# Mutating a minibinder against acyl-CoA thioesterase

The starting design was an 82-residue minibinder whose first strand lay along a strand of its target, acyl-CoA thioesterase.

Target sequence: MVHAFTHPIQIEFAHTDMAGIVHFAKFFEFMEATEHAFFRSFGQDVHLQEGARVSGWVRAHAECDYLIPVRYPDEITIHLRVLRKGNKSLTYGFTFECTGDQGPQVVATGKLVVVHLTGMHGEEAPHSAPIPTTVSELIEEAPDQVTP

Starting binder: SSDWPYRIRVILHFPYEEDGSEAKDENGNPLLPSFEVHMESGTKTATLTLIFDEDGRLVDESFTYNGMTDEDLQVLFDFLRQ

Predicted starting complex, target first:
């Protein structure tokens, strides 16, 4: 079972404003990319198609704390942890690290709460559903830890 | 670092509860999507809250701050403007 995943992002000019600082909204895109890569790491996809029926995940809550500005050409290492596994939902915690003068340095932290929906793109209205067993049998909650 | 005295938190809230149900107020009406920004530096604080309808139109906003200078507030606006 898995509860954590690590994903690198190379900062490019396209991620930054005119001052060369990564725009705050890009961090939400980085969290989403990390979530997608996490699913692929255990052989799944965030989108599931069963015949004409499509299911996926919607955001119930997203947040990010910005502690240190990030610039081109920094490289971010993103650590995802599964904080909670509910019946129909998953909660992820994220830590964004850059290499500083004295080793890895936390530049931001994030949290996503996602809800499983099925019936997307069908004739019927989409509705929440339990996490697919193919996913819920592979994911576990991360143990509590204190980061120095 | 000591060169950046701020902590900024951005919160996006969507009208779903953690159990997948539609989020509702005490009267049973759907809660609206919201965007919140909180900035702090020591005892200085600033809070921006934006509320949107289901079409993505802004329908309410508030901004409050305590102890922030014009220079501090310019940092927040530059952070958001991009």
């Amino acid at each position: 079972m898995v509860h954590a995943f690590t994903h690198p992002i190379q900062i490019e000019f396209a991620h930054t404003d005119m001052a060369g600082i990564v725009h705050f909204a890009k961090f939400f895109e980085f969290m989403e990319a990390t979530e997608h890569a996490f699913f692929r790491s255990f052989g799944q996809d965030v989108h599931l198609q069963e015949g004409a029926r499509v299911s996926g995940w919607v955001r119930a809550h997203a947040e990010c704390d910005y502690l240190i500005p990030v610039r081109y050409p920094d490289e971010i290492t993103i650590h995802l942890r599964v904080l909670r596994k509910g019946n129909k939902s998953l909660t992820y915690g994220f830590t964004f690290e850059c290499t500083g003068d004295q080793g890895p340095q936390v530049v931001a932290t994030g949290k996503l709460v996602v809800v499983h929906l099925t019936g997307m793109h069908g004739e019927e209205a989409p509705h929440s559903a339990p996490i697919p067993t193919t996913v819920s049998e592979l994911i576990e909650e991360a143990p509590d830890q204190v980061t120095p | 670092s000591s060169d950046w005295p701020y902590r900024i938190r951005v919160i996006l809230h969507f009208p779903y509860e953690e159990d997948g149900s539609e989020a509702k107020d005490e009267n049973g009406n759907p809660l609206l999507p919201s965007f919140e920004v909180h900035m702090e530096s020591g005892t200085k604080t600033a809070t921006l809250t934006l509320i949107f309808d289901e079409d993505g139109r802004l329908v309410d906003e508030s901004f409050t701050y305590n102890g922030m200078t014009d220079e501090d507030l310019q940092v927040l606006f530059d952070f958001l403007r991009q």

Binder Ile8, Val10, Leu12 and Phe14 made backbone hydrogen bonds to target Tyr66, Cys64, Ala62 and Ala60, respectively. Beside this pairing, binder Val10, Leu12, Phe35, Phe79 and Leu80 covered an aromatic patch formed by target Phe24, Phe28 and Tyr66. Binder Arg7 and Arg9 formed salt bridges with target Asp65, while the loop carrying binder Glu18 reached target Ser89 and Val113.

All structures and binding changes here were computed, not measured. Each step mutated the best design so far, called the reference, and was compared with it.

## Step 1: Leu12Phe and His13Glu

Leu12Phe with His13Glu improved the modelled interface, giving a new reference. Binder Phe12 kept the contact with target Phe28 and the backbone bond to target Ala62, though it no longer packed against that alanine. Binder Glu13 hydrogen-bonded to target His61, which the old histidine had only grazed. Either mutation could have supplied the gain.

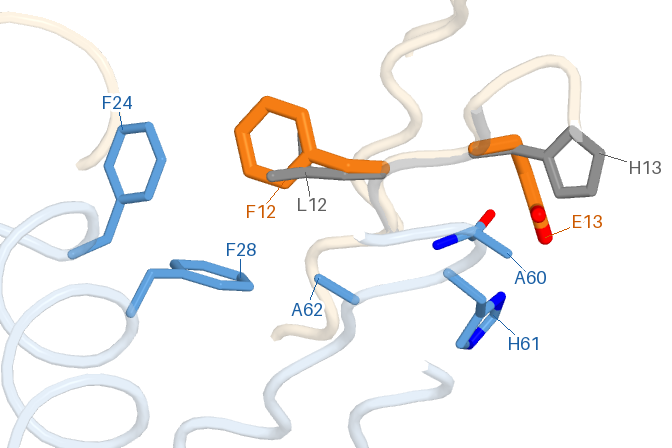
Leu12Phe and His13Glu near target Phe28, His61 and Ala62, with old side chains gray, new ones orange and target residues blue. Only one of the repeated predictions is pictured each time, with dashes for its possible hydrogen bonds; some don't hold up in repeat predictions, and the text doesn't count them.

## Step 2: Glu13Pro, Phe14Ser and Arg81Met

Glu13Pro, Phe14Ser and Arg81Met made predicted binding far weaker. Proline lost the bond to target His61, and serine lost the backbone pairing with target Ala60, bonding instead to the backbone of target Arg59. Binder position 81 stayed peripheral. Proline lacks an amide hydrogen and may have disturbed the strand.

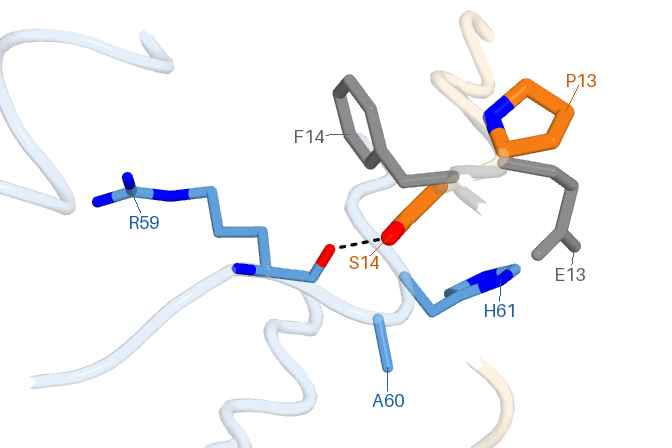
Phe14Ser and Glu13Pro beside target Arg59, Ala60 and His61.

## Step 3: Ser2Ala, Phe12Leu and Glu13His

With Ser2Ala, Phe12Leu and Glu13His, the modelled interface deteriorated. Leucine regained its packing against target Ala62, but the bond to target His61 disappeared. Binder position 2 had no lasting contact, so undoing step 1 was the likely cause.

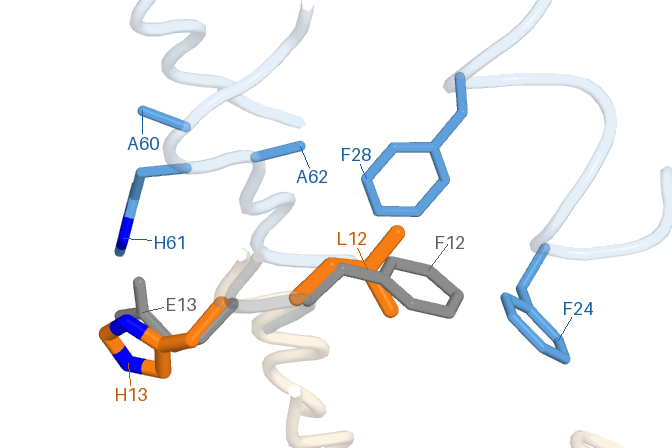
Phe12Leu and Glu13His beside target Phe28, His61 and Ala62.

## Step 4: Arg9Val and Phe14Val

Arg9Val and Phe14Val weakened predicted binding. Binder Val9 still touched target Asp65 but could not form the salt bridge. Binder Val14 kept its backbone bond while losing the ring's contacts with target Arg59 and Ala60. Valine suits strands, but probably lacked the charge or reach useful here.

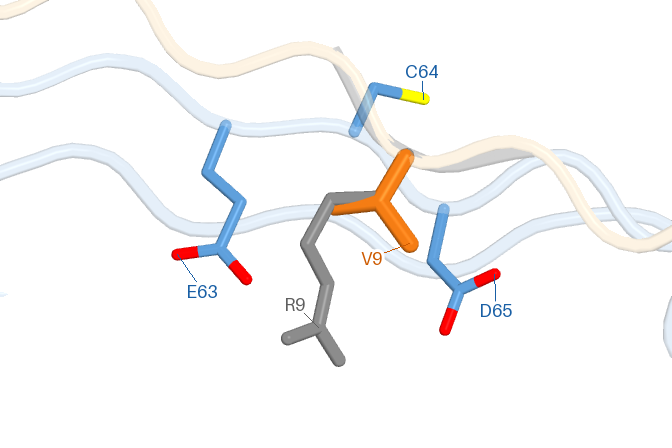
Arg9Val opposite target Glu63, Cys64 and Asp65.

## Step 5: Ile8Trp, Glu18Ser and Phe79Asn

After Ile8Trp, Glu18Ser and Phe79Asn, predicted binding was weaker. Tryptophan preserved the contacts with target Tyr66. Serine gave up a salt bridge to target Arg84 and a bond to Ser89, and asparagine left target Phe24 and Tyr66, making a backbone bond to His23. These losses seemingly outweighed new contacts near the binder's N-terminus.

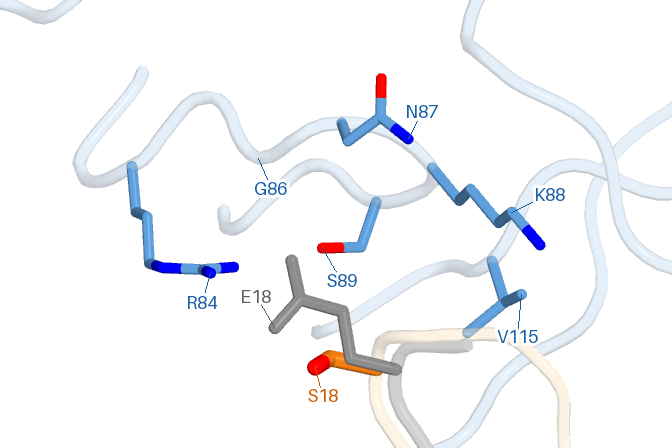
Glu18Ser near target Arg84 and Ser89.

## Step 6: Val10Ile and Phe79His

Pairing Val10Ile with Phe79His made the modelled interface deteriorate. Isoleucine kept valine's partners, histidine exchanged target Tyr66 for Ile21, and target Phe24 touched binder Ile8 while losing binder Phe35. Extra bulk or a more polar ring may have unsettled this hydrophobic cluster.

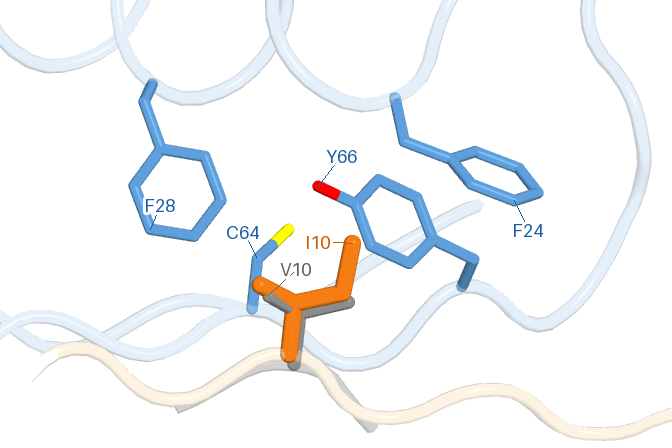
Val10Ile among target Phe24, Phe28, Cys64 and Tyr66.

## Step 7: Glu13Lys and Thr49Ile

Glu13Lys and Thr49Ile strengthened predicted binding, and both entered the reference. Lysine lost the hydrogen bond to target His61, binder position 49 stayed off the interface, and binder Glu18 gained contact with target Val113. These contacts did not clearly explain the improvement.

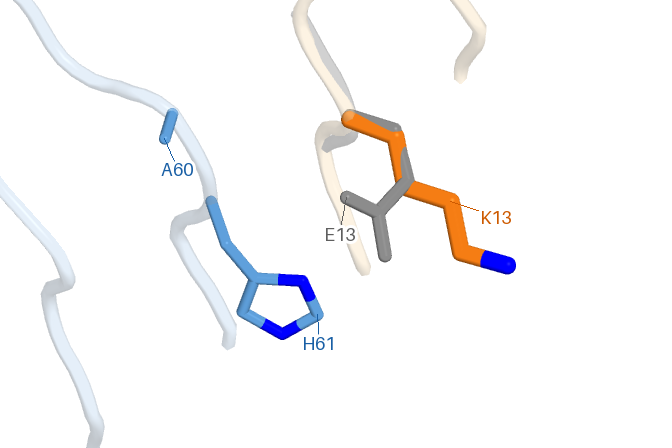
Glu13Lys next to target Ala60 and His61.

## Step 8: Gly20Leu and Gln82Glu

With Gly20Leu and Gln82Glu, the modelled interface deteriorated sharply. Leucine found no stable partner, and binder position 82 loosened from target His23. Binder Tyr16 lost target Ala60, and binder Glu18 lost target Ser89 and Val113, suggesting that the loop relied on glycine's flexibility.

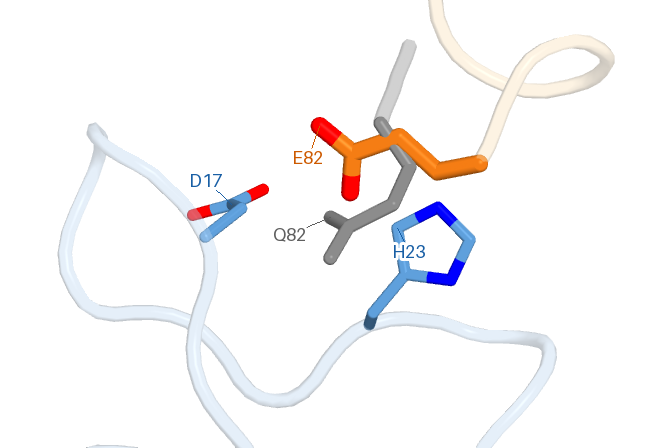
Gln82Glu near target Asp17 and His23.

## Step 9: Ile11Gln and Phe14His

Ile11Gln plus Phe14His left predicted binding much weaker. Glutamine added a hydrogen bond to target Glu63, while histidine held target Ala60 but lost Arg59. A polar bond competing with water may have been poor compensation for the hydrophobic side chains removed.

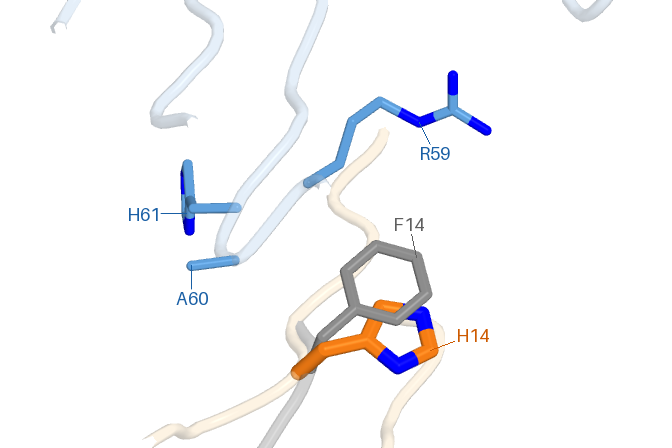
Phe14His beside target Arg59, Ala60 and His61.

## Step 10: Val10Ile and Lys13His

Val10Ile and Lys13His greatly weakened predicted binding. Both positions kept their partners, and binder Ile8 gained packing against target Tyr66, so the contacts offered no explanation. Val10Ile had also accompanied the decline in step 6, but was never tested alone.

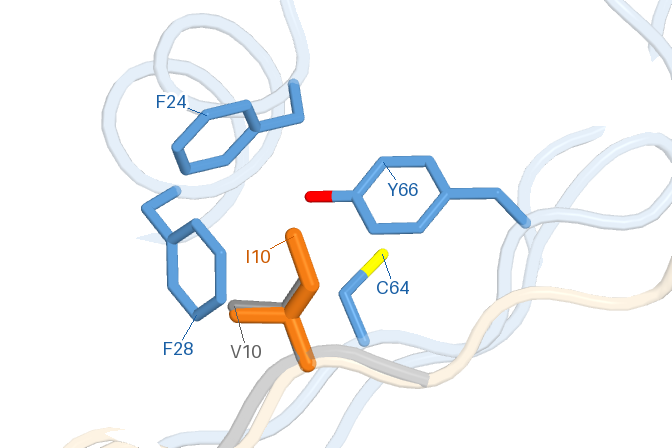
Val10Ile facing target Phe24, Phe28 and Tyr66.

## Step 11: Glu18Arg and Arg81Tyr

Under Glu18Arg and Arg81Tyr, the modelled interface deteriorated badly. Binder Arg18 gained a hydrogen bond to target Thr91 but brought its positive charge close to target Arg84 and Lys111, making repulsion a likely contributor. Binder position 81 also lost a backbone bond to target His23.

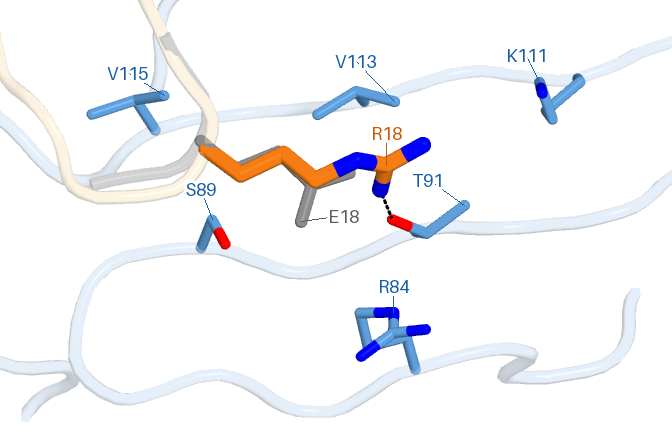
Glu18Arg among target Arg84, Ser89, Thr91 and Lys111.

## Step 12: Phe35Met, Ser41Thr and Phe63Leu

Phe35Met, Ser41Thr and Phe63Leu improved the modelled interface and were carried forward. Methionine lay against target Phe24, as phenylalanine had, and the other mutated positions made no lasting target contact. Binder Ile8 gained packing against target Tyr66, while salt bridges from binder Arg7 to target Asp65 and binder Arg9 to target Glu63 disappeared. The contacts left the gain unexplained, although the binder may have repacked internally.

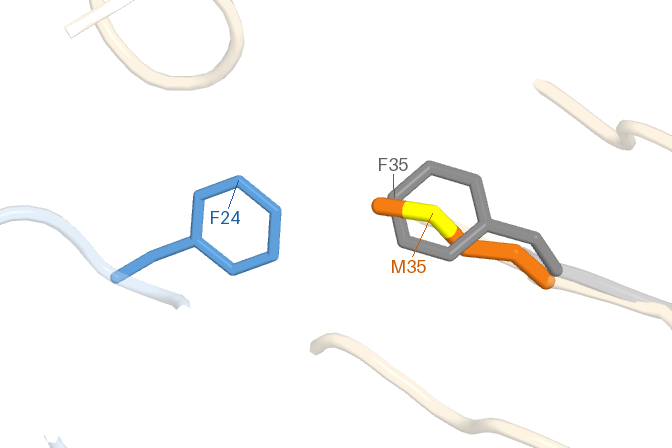
Phe35Met against target Phe24.

## Step 13: Glu18Asp, Asp19Phe and Arg81Glu

Glu18Asp, Asp19Phe and Arg81Glu gave far weaker predicted binding. The binder shifted, its Phe19 reaching target Ala60 and Val115 while its Asp18 lost target Arg84, Ser89 and Val113. Binder positions 80 and 81 lost their links to target His23. Aspartate may have been too short, or the new ring may have displaced the loop.

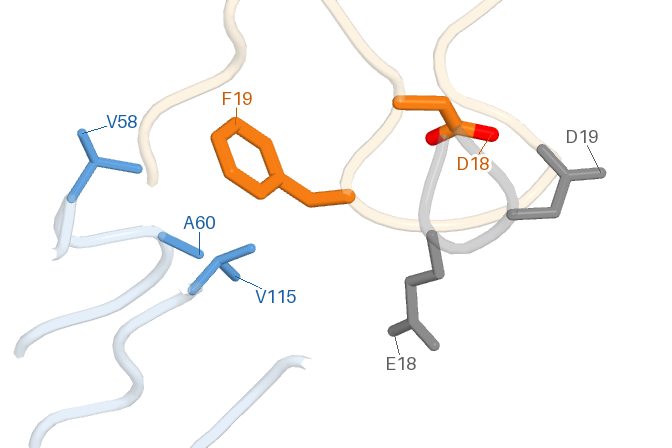
Glu18Asp and Asp19Phe near target Val58, Ala60 and Val115, with the old binder overlaid on the new pose.

## Step 14: Phe12Trp and Glu18Gln

Phe12Trp and Glu18Gln left predicted binding essentially unchanged, so the reference stood. Tryptophan kept target Phe28 and added packing against Ala62. Glutamine, similar in length to glutamate, held target Ser89 and Val113 and replaced the Arg84 salt bridge with a hydrogen bond. Both may have been tolerated, or their effects may have cancelled.

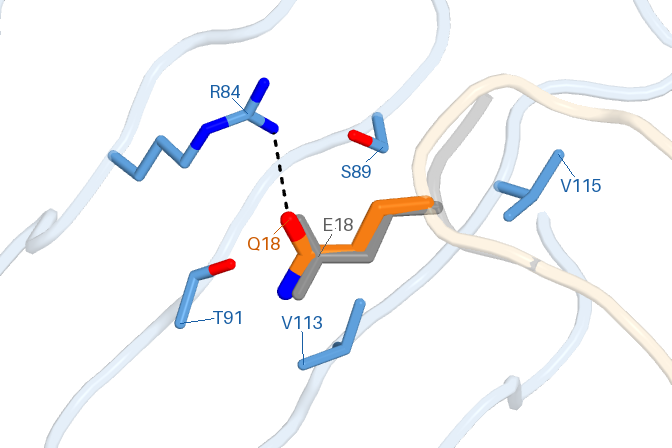
Glu18Gln beside target Arg84, Ser89 and Val113.

## Step 15: Trp4Ser and Ile8Thr

With Trp4Ser and Ile8Thr, the modelled interface held about level, and neither was kept. Serine lost target Pro69, while threonine lost packing against target Tyr66 but retained the backbone bond. Those side-chain contacts apparently contributed little.

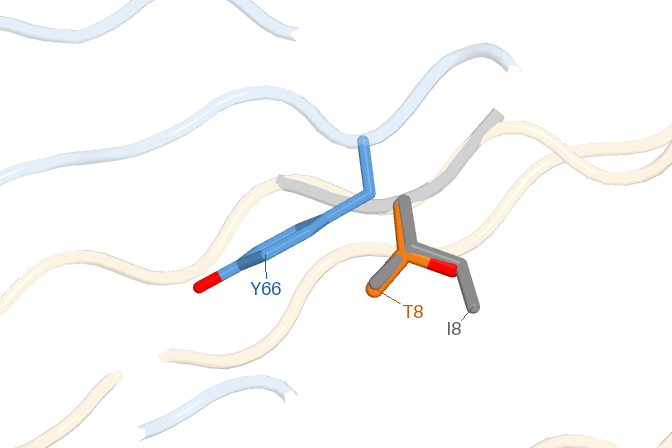
Ile8Thr alongside target Tyr66.

## Step 16: Trp4Ile, Ile11Trp and Phe12Ile

Combining Trp4Ile, Ile11Trp and Phe12Ile made predicted binding much weaker. Binder Ile4 lost target Pro69, binder Trp11 added target His61, and binder Ile12 still touched target Phe28. Binder Arg7 regained its salt bridge, but binder Val10 lost target Phe24, hinting at a poorer fit over the aromatic patch.

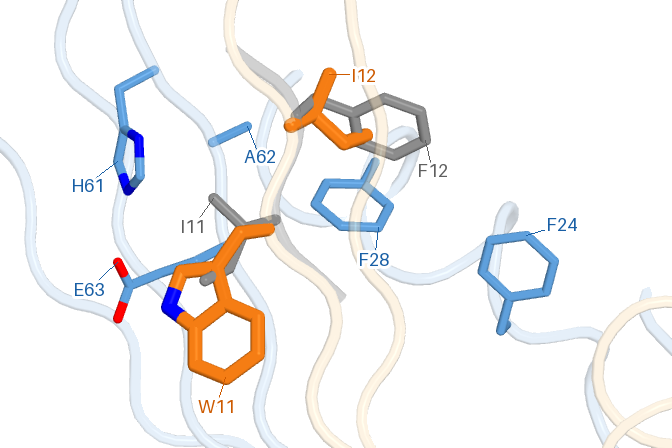
Phe12Ile and Ile11Trp near target Phe24, Phe28, His61 and Glu63.

## Step 17: Gly20Asp and Ile51Glu

After Gly20Asp and Ile51Glu, the modelled interface deteriorated. Aspartate replaced glycine's backbone bond to target Ser128 with bonds of its own. Binder Glu18 traded its contacts with target Ser89 and Val113 for a backbone bond to Lys88, and binder Leu80 lost its bond to target His23. Loop rearrangement was one possible cause, and another was the new charge at binder position 51, which lay off the interface but could have disturbed the fold.

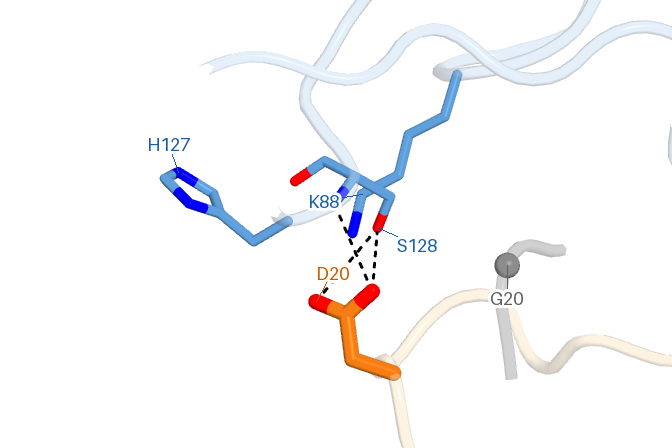
Gly20Asp near target Lys88, His127 and Ser128, with the old binder overlaid on the new pose.

## The final design

The best design was the reference from step 12, with far stronger predicted binding than the start. It carried Leu12Phe, His13Lys, Phe35Met, Ser41Thr, Thr49Ile and Phe63Leu.

Final binder: SSDWPYRIRVIFKFPYEEDGSEAKDENGNPLLPSMEVHMETGTKTATLILIFDEDGRLVDESLTYNGMTDEDLQVLFDFLRQ

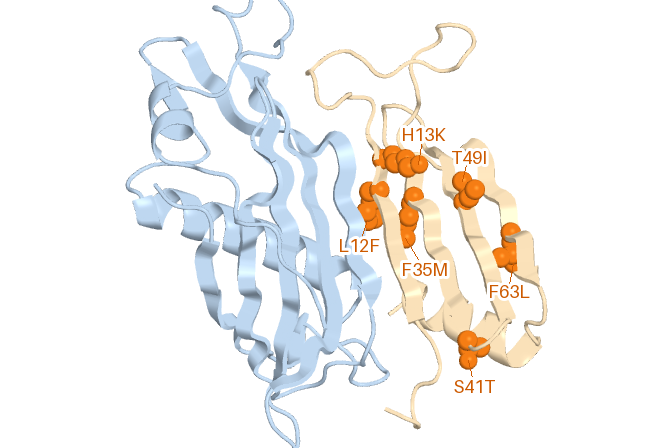
The final complex, with the target pale blue, the binder pale orange and side chains that differ from the start as orange spheres.

## What this target wants from a binder

Because mutations always came in groups, preferences at single positions remained inferences. The predictions favored a strand paired through binder positions 8, 10, 12 and 14, with hydrophobic cover for target Phe24, Phe28 and Tyr66. On the binder, that meant compact Val10, an aromatic ring at 12, and support from Met35, Phe79 and Leu80. They also favored binder Phe14 against target Arg59 and Ala60, and binder Arg9 opposite target Asp65.

In the binder's loop, the preference was for glycine at 20 and glutamate, or perhaps glutamine, at 18 to reach target Arg84, Ser89 and Val113. Binder positions 4 and 8 appeared tolerant of smaller side chains, and position 13 did not seem to need a hydrogen bond.

The predictions argued against proline in the binder's pairing strand, smaller or polar residues at 14 and 79, extra bulk at 10, and short or positive side chains at 18. Added hydrogen bonds were no guarantee of improvement when existing packing was lost.